Q: The target is a DRBM domain-containing protein from Salvia: MLSQECRNPSPNFSNPTSSTVSVNSNNQSDFVKGSAKAYLHLLCTAKHWKQPLFECCNEEGPPHIKLFTFKVSILSEVGFVILESYSHARSTKKAAAEDAAEGALWCLKHMTI

The starting antibody Fv, numbered sequentially along each chain, is: VH: QVQLVQSGAEVKKPGSSVKVSCKASGGTFRIVYDSWVRQAPGQGLEWMGSINLIEGRANYAQKFQGRVTITADESTSTAYMELSSLRSEDTAVYYCAREKVLGFVHWGQGTLVTVSS VL: DIQMTQSPSSVSASVGDRVTITCRASQGILDLLNWYQQKPGKAPKLLIYAADSLASGVPSRFSGSGSGTDFTLTISSLQPEDFATYYCQQELSGYTFGQGTKVEIK

Predicted complex (target, then binder):
């Protein structure tokens, strides 16, 4: 068993809106810094891992105020799970996916793999 | 603490091969690349190749493709680098190194390989 | 292959000086740039990873900055133990080191 679960430790101030990391810059580096999901895809390529797998694992609430929770799985080249990260509940699927990616990046930088 | 211990210094003839070992002890890793970096006397650092210790798949710097073979034995926590068709310019200190995710955090002590006629 | 070019090749400085070393990549490498210190007869030591993140146990006088193609290592106040050679290294595609910058104490 080589997998590890992690979550982004950033405070959840009971506000489900994550700060979307949006980039208005023409600089390619700034664009990558502005999207954790995009950065994670590039990091997995650099490490010869499969592209990260994002899955919506929970939807809650009525349709007009629905909250989404995403999981991202980081897989080795042959498909072994290296780690999984779950988002906080977020108001859009895009925000939940970005939050899951932020958690994965935090784990990759701060935890012993 | 992870410690990387390499095999001892070697003196080799041109045209021969050398195989350097790197044994890891201490610590626990989930995913690790074992990488090989050499340094010729008075010169800089040069990456040769890496192996994924879980999957056993190696990748190599273009300069060394066809001459270098990197393997690993998970049961002994040991990686190996073999360089064939040695030339005098292959005289260098050969390091094994490992990374958590970014950067080579752990380095072996280095193995001097001298290629002389 | 991605080439990494450091400058200067050497610098001579006094204790307490600010020292700046630059590294340029032949193409954009995001922030996937690491810095190493190497003293004679020793293995390299990781100083900075991901352009600006300080490795464990590294003194805070070391800092890194940059993204894309241009990167900088700064030693804010040079100490006698900082006499060494410094290397940058990209890891977007393979691993390529700069040629090194030797820091000498006057």
């Amino acid at each position: 068993m080589l997998s590890q679960e992690c979550r982004n430790p950033s405070p959840n101030f009971s506000n489900p809106t994550s700060s979307t990391v949006s980039v208005n810059s023409n600089n390619q580096s700034d664009f990558v810094k502005g999207s954790a999901k995009a950065y994670l895809h590039l990091l997995c390529t650099a490490k010869h891992w499969k592209q990260p797998l994002f899955e919506c694992c929970n939807e809650e609430g009525p349709p007009h105020i629905k909250l989404f929770t995403f999981k991202v799985s980081i897989l080795s080249e042959v498909g072994f799970v290296i780690l999984e990260s779950y988002s906080h509940a977020r108001s859009t699927k895009k925000a939940a996916a970005e939050d899951a990616a932020e958690g994965a990046l935090w784990c990759l930088k701060h935890m012993t793999i | 603490q992870v410690q990387l211990v390499q095999s001892g210094a070697e003196v080799k003839k041109p045209g021969s091969s050398v195989k350097v070992s790197c044994k890891a002890s201490g610590g626990t890793f989930r995913i690790v690349y074992d990488s090989w970096v050499r340094q010729a006397p008075g010169q800089g650092l040069e990456w040769m190749g890496s192996i994924n210790l879980i999957e056993g798949r190696a990748n190599y710097a273009q300069k060394f493709q066809g001459r270098v073979t990197i393997t690993a034995d998970e049961s002994t926590s040991t990686a190996y680098m073999e360089l064939s068709s040695l030339r005098s310019e292959d005289t260098a200190v050969y390091y094994c190194a490992r990374e958590k995710v970014l950067g080579f955090v752990h380095w072996g002590q280095g193995t001097l390989v001298t290629v002389s006629s | 292959d991605i080439q990494m070019t450091q400058s200067p090749s050497s610098v001579s400085a006094s204790v307490g000086d600010r020292v700046t070393i630059t590294c340029r990549a032949s193409q954009g490498i995001l922030d996937l740039l690491n810095w190493y210190q190497q003293k004679p007869g020793k293995a390299p030591k990781l100083l900075i990873y991901a352009a600006d993140s300080l490795a464990s146990g590294v003194p805070s006088r070391f800092s890194g900055s940059g993204s894309g193609t241009d990167f900088t290592l700064t030693i804010s106040s040079l100490q006698p133990e900082d006499f060494a050679t410094y290397y940058c290294q990209q890891e977007l595609s393979g691993y390529t080191f700069g040629q090194g910058t030797k820091v000498e104490i006057k």

A: All structures and outcomes here come from prediction, not from measured affinities.

Q: The first trial is VH E99F + VL D31F. What happens?

A: Computed binding goes down. VH E99, in CDR-H3, forms a salt bridge with target K47, while VL D31, in CDR-L1, hydrogen-bonds to and packs against target Y39. Phenylalanine can make neither polar link, and the variant has no reliable pose.

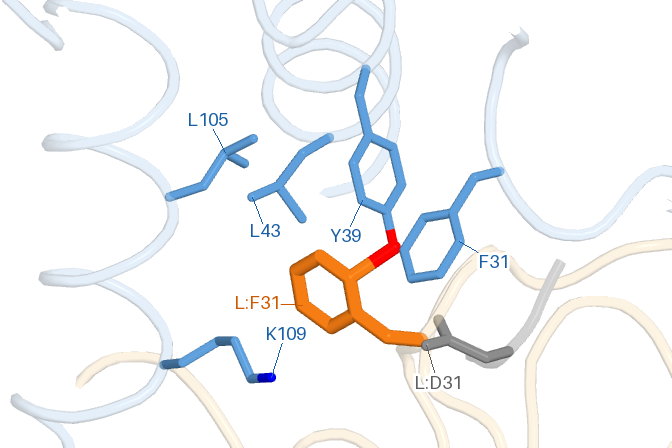
VL D31F near target F31, Y39, L43 and K109, with the old side chain gray, the new one orange and target residues blue. Each close-up shows one of several predicted models, with close polar atoms joined by dashes; the discussion ignores those that don't recur across predictions.

Q: And VL D31V alone?

A: Predicted affinity falls sharply, and no dependable pose emerges. Valine cannot hydrogen-bond to target Y39, which suggests this position needs more than nonpolar packing.

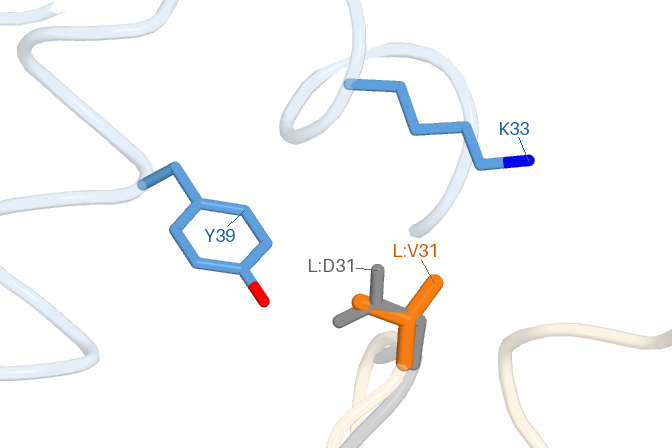
VL D31V overlaid on the baseline pose, with target K33 and Y39.

Q: What about VH L102D + VL D31M?

A: This is a far poorer predicted binder, and its placement is uncertain. Methionine forfeits the bond to target Y39, while aspartate puts a charge where CDR-H3 lightly touches target L43, K47 and K109. Either could contribute.

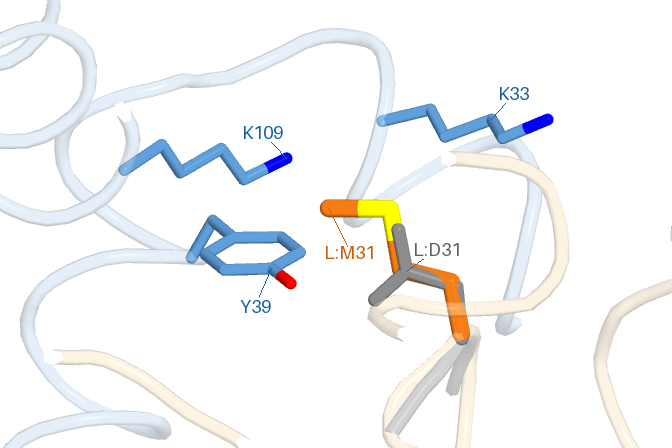
VL D31M overlaid on the baseline pose, with target K33, Y39 and K109.

Q: How does VH V105N fare?

A: It is expected to help and becomes the baseline. This CDR-H3 valine has no consistent target contact, and asparagine only grazes target I113, too little to explain the gain.

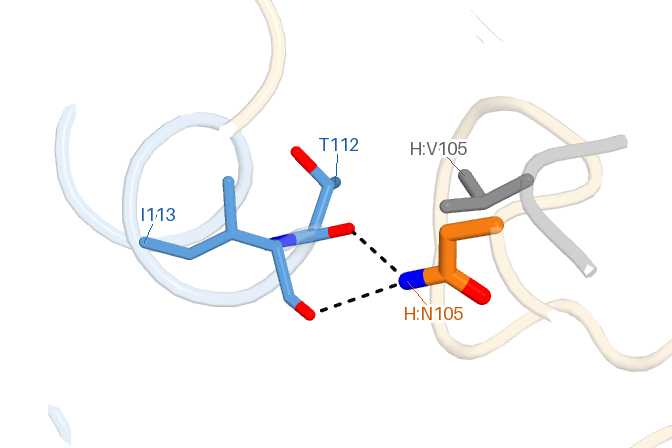
VH V105N with target T112 and I113.

Q: And VH R57I, in CDR-H2?

A: Predicted affinity rises, so it is kept. Arginine packs against target E77 and forms a salt bridge with it, whereas isoleucine only packs. The charge pair appears dispensable, perhaps because pairing charges barely repays the cost of stripping away their water.

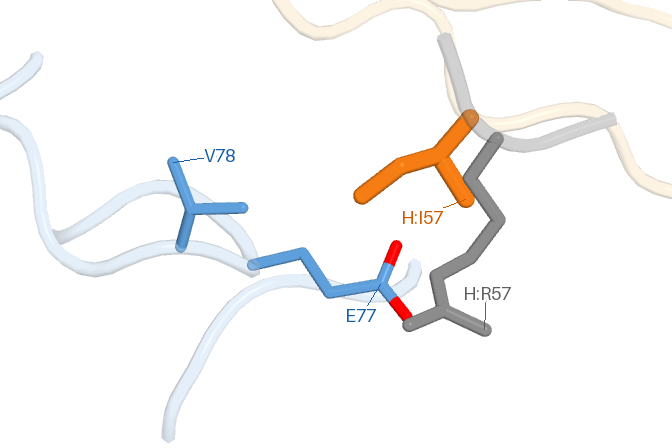
VH R57I with target E77 and V78.

Q: What does VH V101F + VL L32F do?

A: The pair is expected to hurt. In CDR-H3, VH F101 keeps valine's backbone hydrogen bond to target K47 and packing on L108, adding L43 and K109. In CDR-L1, VL F32 turns light contact into packing against target Y39, L42, L43 and A46. However, VL E91 loses its salt bridge to target K47, and VL L30 its packing on target Y39. The rings may crowd out more useful contacts.

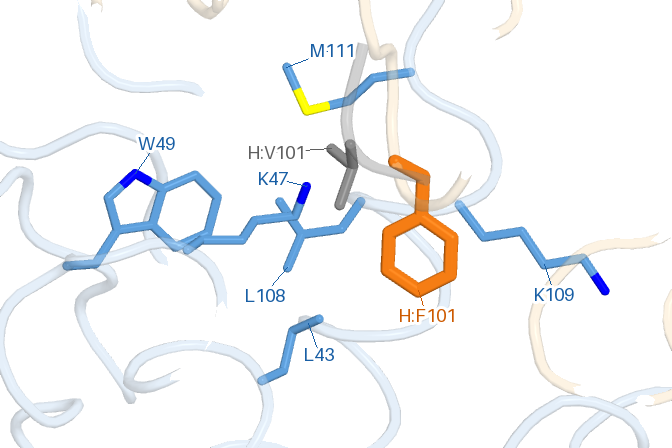
VH V101F with target L43, K47, W49, L108 and K109.

Q: Next is VH N59I + VL Y49W.

A: Computed binding drops steeply, and the antibody docks differently. In CDR-H2, VH N59 brushes target H48, while the framework residue VL Y49 brushes target K109. Their replacements meet target H110 and target K33 and G34, respectively, suggesting that the original arrangement accommodates one or both poorly.

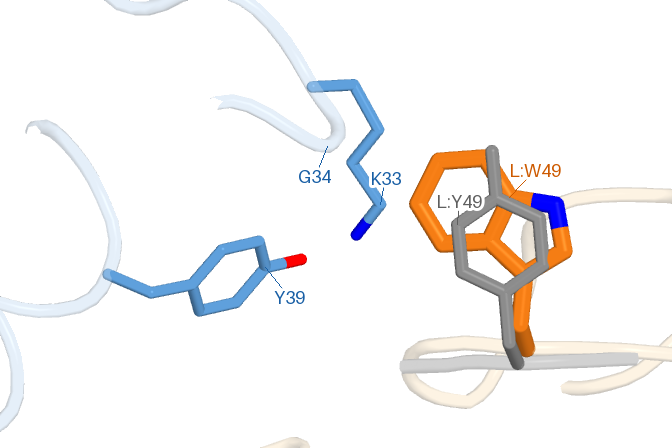
VL Y49W with target K33, G34 and Y39, the old binder overlaid on the new pose.

Q: What about VH T28N + VL D31L?

A: Predicted affinity falls a long way, with no trustworthy pose. VH T28, in CDR-H1, only skims target I113. VL D31 bonds to target Y39 and, in this baseline, forms a salt bridge with target K33. Leucine can do neither, making it the likelier cause.

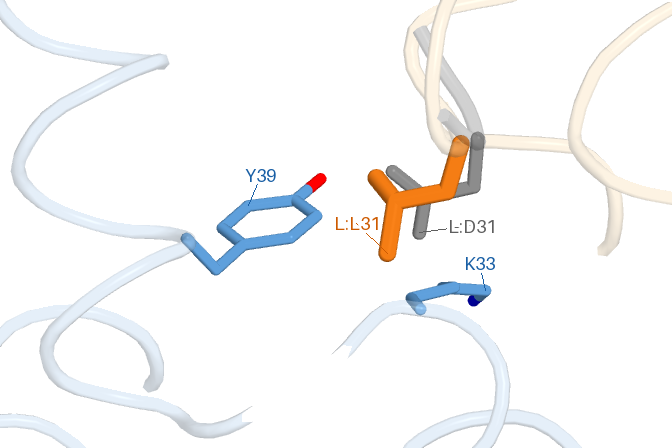
VL D31L overlaid on the baseline pose, with target K33 and Y39.

Q: And VH E99P + VL Y49F?

A: Together they are expected to hurt badly, and the pose is unresolved. Proline removes the charge that pairs with target K47 and constrains CDR-H3, while phenylalanine drops a hydroxyl near target K109. Their effects cannot be separated.

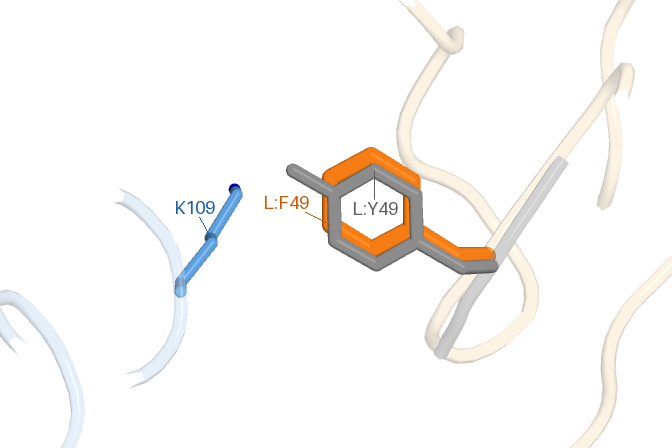
VL Y49F overlaid on the baseline pose, with target K109.

Q: What comes of VH I54L + VH L102F?

A: Computed binding goes up, and both carry forward. VH L54, in CDR-H2, loses isoleucine's faint touch on target M1. VH F102 packs against target L43, L108 and K109, where leucine only grazes L43 and K47, and VH R30 gains packing on target L2. The ring plausibly fills a nonpolar patch between helices, though it is not tested alone.

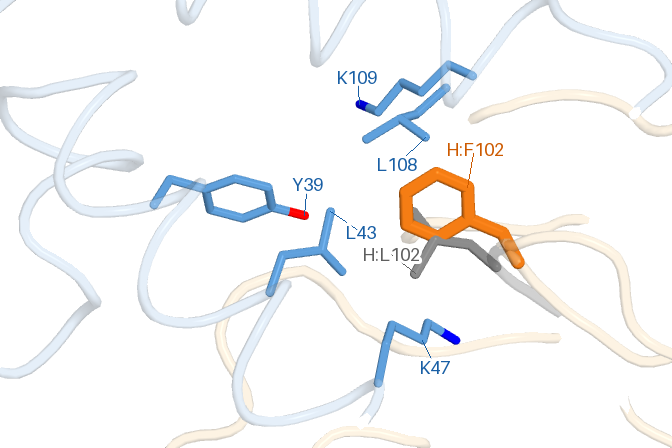
VH L102F with target Y39, L43, K47, L108 and K109.

Q: How about VH V101I + VL L30I?

A: Predicted affinity holds about level, so the baseline stays. VH I101 keeps the backbone bond to target K47 and packing on W49 and L108, adding I113. In CDR-L1, VL I30 retains target Y39 and L42 and adds target F31. Similar branched side chains seem to serve equally well.

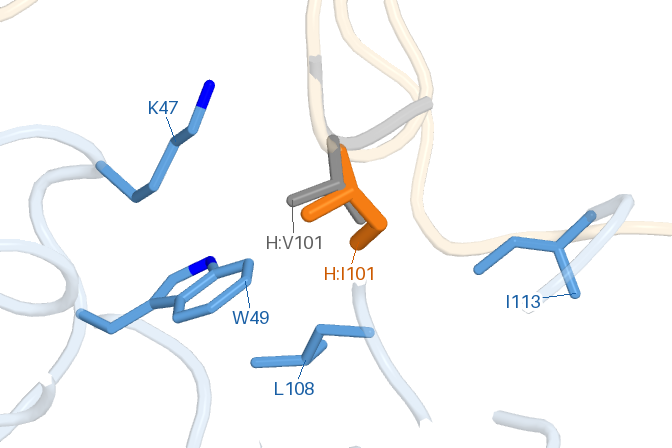
VH V101I with target K47, W49, L108 and I113.

Q: And VH V101G + VL L30I?

A: That makes a much poorer predicted binder. VL I30 still packs on target Y39 and L42. Glycine keeps the backbone bond to target K47 but loses W49 and L108. Only VH position 101 differs from the previous trial, pointing to lost packing or a floppier loop.

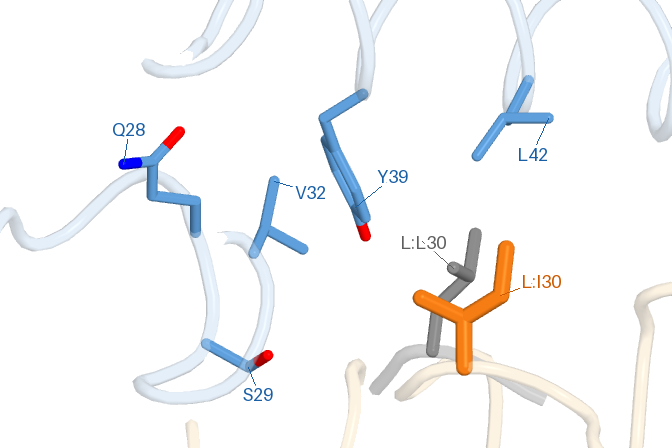
VL L30I with target V32, Y39 and L42.

Q: What does VH R30K + VL L30V change?

A: Computed binding is essentially unchanged, and neither is kept. The CDR-H1 lysine packs on target L2 as arginine does, and valine retains target Y39 and L42. Elsewhere, VH V101 gains packing on target L43, while VL Y49 loses a hydrogen bond to target K109's backbone.

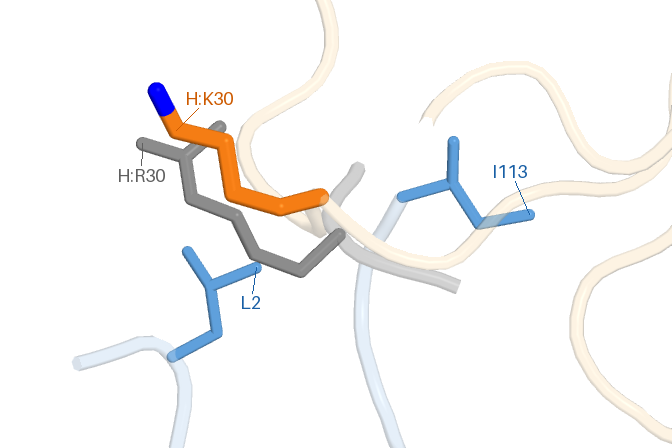
VH R30K with target L2 and I113.

Q: Next, VH E55D + VH G56I in CDR-H2?

A: This better predicted binder becomes the baseline. Like glutamate, aspartate hydrogen-bonds to target S76 and packs on V78, despite E77's negative charge nearby. It also bonds to the backbone of target E77 and V78. VH position 56 makes no lasting contact either way, while VH L54 gains target F80 and VH R30 loses target L2. The shorter acid may fit better, or isoleucine may reshape the loop.

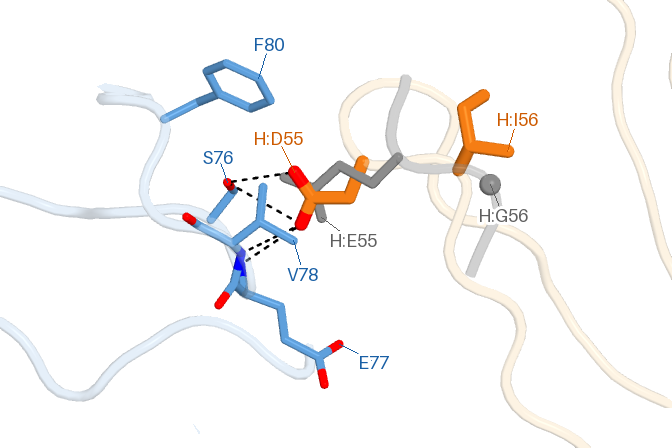
VH E55D + VH G56I with target S76, E77, V78 and F80.

Q: And VH D55Q + VL L30P?

A: Predicted affinity plunges, and the pose shifts. Glutamine still packs on target V78 but loses aspartate's hydrogen bonds. Proline gives up firm packing on target V32, Y39 and L42. VH F29, L54 and I57 also lose contacts, so weakening two separate patches probably unsettles the interface.

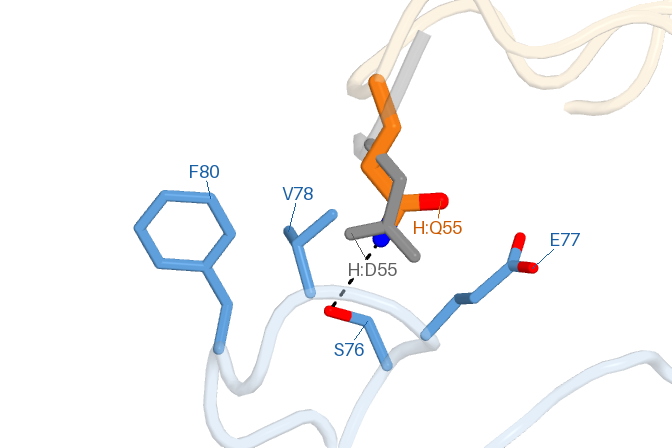
VH D55Q with target S76, E77, V78 and F80.

Q: What about VH Y33T + VL S53M?

A: Computed binding goes up, and both are retained. In CDR-H1, threonine gives up tyrosine's hydrogen bonds to target W49 and the K47 backbone. In CDR-L2, methionine trades serine's bond to target K109 for packing on H110. Target K109 now forms a salt bridge with VL D31 and packs against VL A50, while VH L54 meets target S76. This rearrangement may outweigh the lost bonds, though neither substitution is isolated.

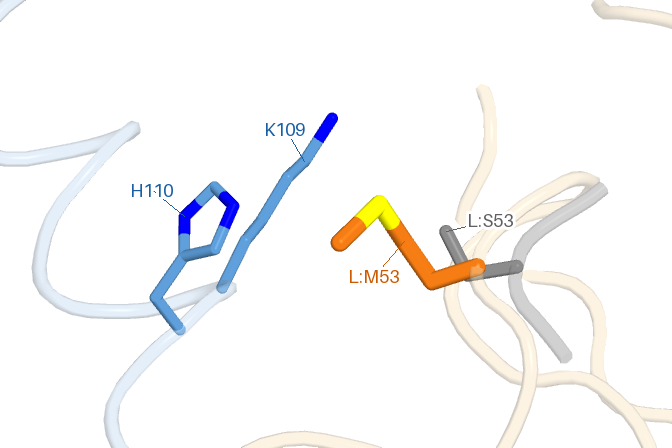
VL S53M with target K109 and H110.

Q: And VH F102Y + VL L92E?

A: Predicted affinity falls heavily, with no credible pose. Tyrosine adds a hydroxyl to the ring lying against target L43, L108 and K109. Glutamate adds a charge where CDR-L3 brushes target A46. Either polar group may be costly beside these largely nonpolar surfaces.

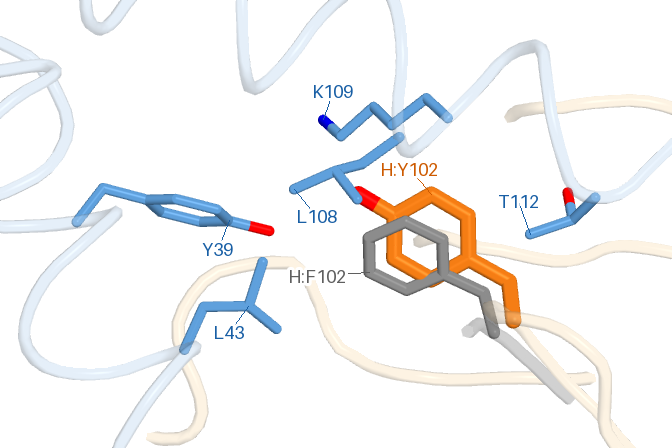
VH F102Y overlaid on the baseline pose, with target Y39, L43, L108, K109 and T112.

Q: Which design is best overall?

A: It combines VH Y33T + I54L + E55D + G56I + R57I + L102F + V105N with VL S53M, and is a far better predicted binder than the start, with a confidently modelled interface: VH: QVQLVQSGAEVKKPGSSVKVSCKASGGTFRIVTDSWVRQAPGQGLEWMGSINLLDIIANYAQKFQGRVTITADESTSTAYMELSSLRSEDTAVYYCAREKVFGFNHWGQGTLVTVSS VL: DIQMTQSPSSVSASVGDRVTITCRASQGILDLLNWYQQKPGKAPKLLIYAADMLASGVPSRFSGSGSGTDFTLTISSLQPEDFATYYCQQELSGYTFGQGTKVEIK

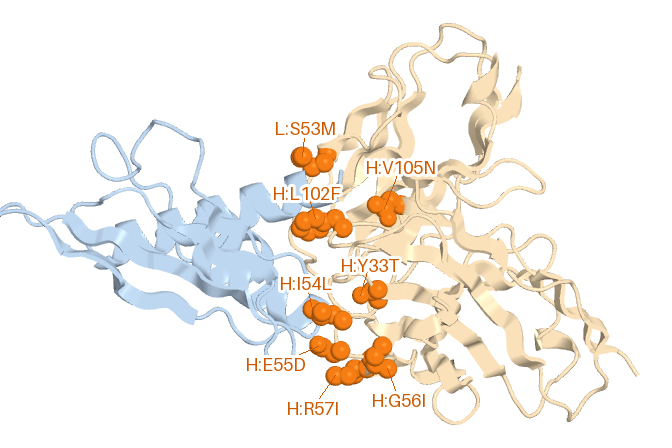
The final complex, with the target pale blue, the binder pale orange and side chains that differ from the start as orange spheres.

Q: What does this target want from a binder?

A: The predictions favor acids facing its helical lysines: VH E99 and VL E91 at target K47, and VL D31 at target K109, also hydrogen-bonding to target Y39. Nonpolar packing surrounds them, with valine or isoleucine at VH 101 against target W49 and L108, phenylalanine at VH 102 against target L43, L108 and K109, and a branched side chain at VL 30 against target Y39 and L42. At the target's S76 to F80 loop, they favor a short hydrogen-bonding acid, VH D55, flanked by nonpolar VH L54 and I57.

The clearest things to avoid are a hydrophobic replacement for VL D31 and glycine at VH 101. Paired substitutions also caution against replacing VH E99 or VL Y49, adding polarity at VH 102, and putting rings at both VH 101 and VL 32, where extra contacts come with poorer predicted binding.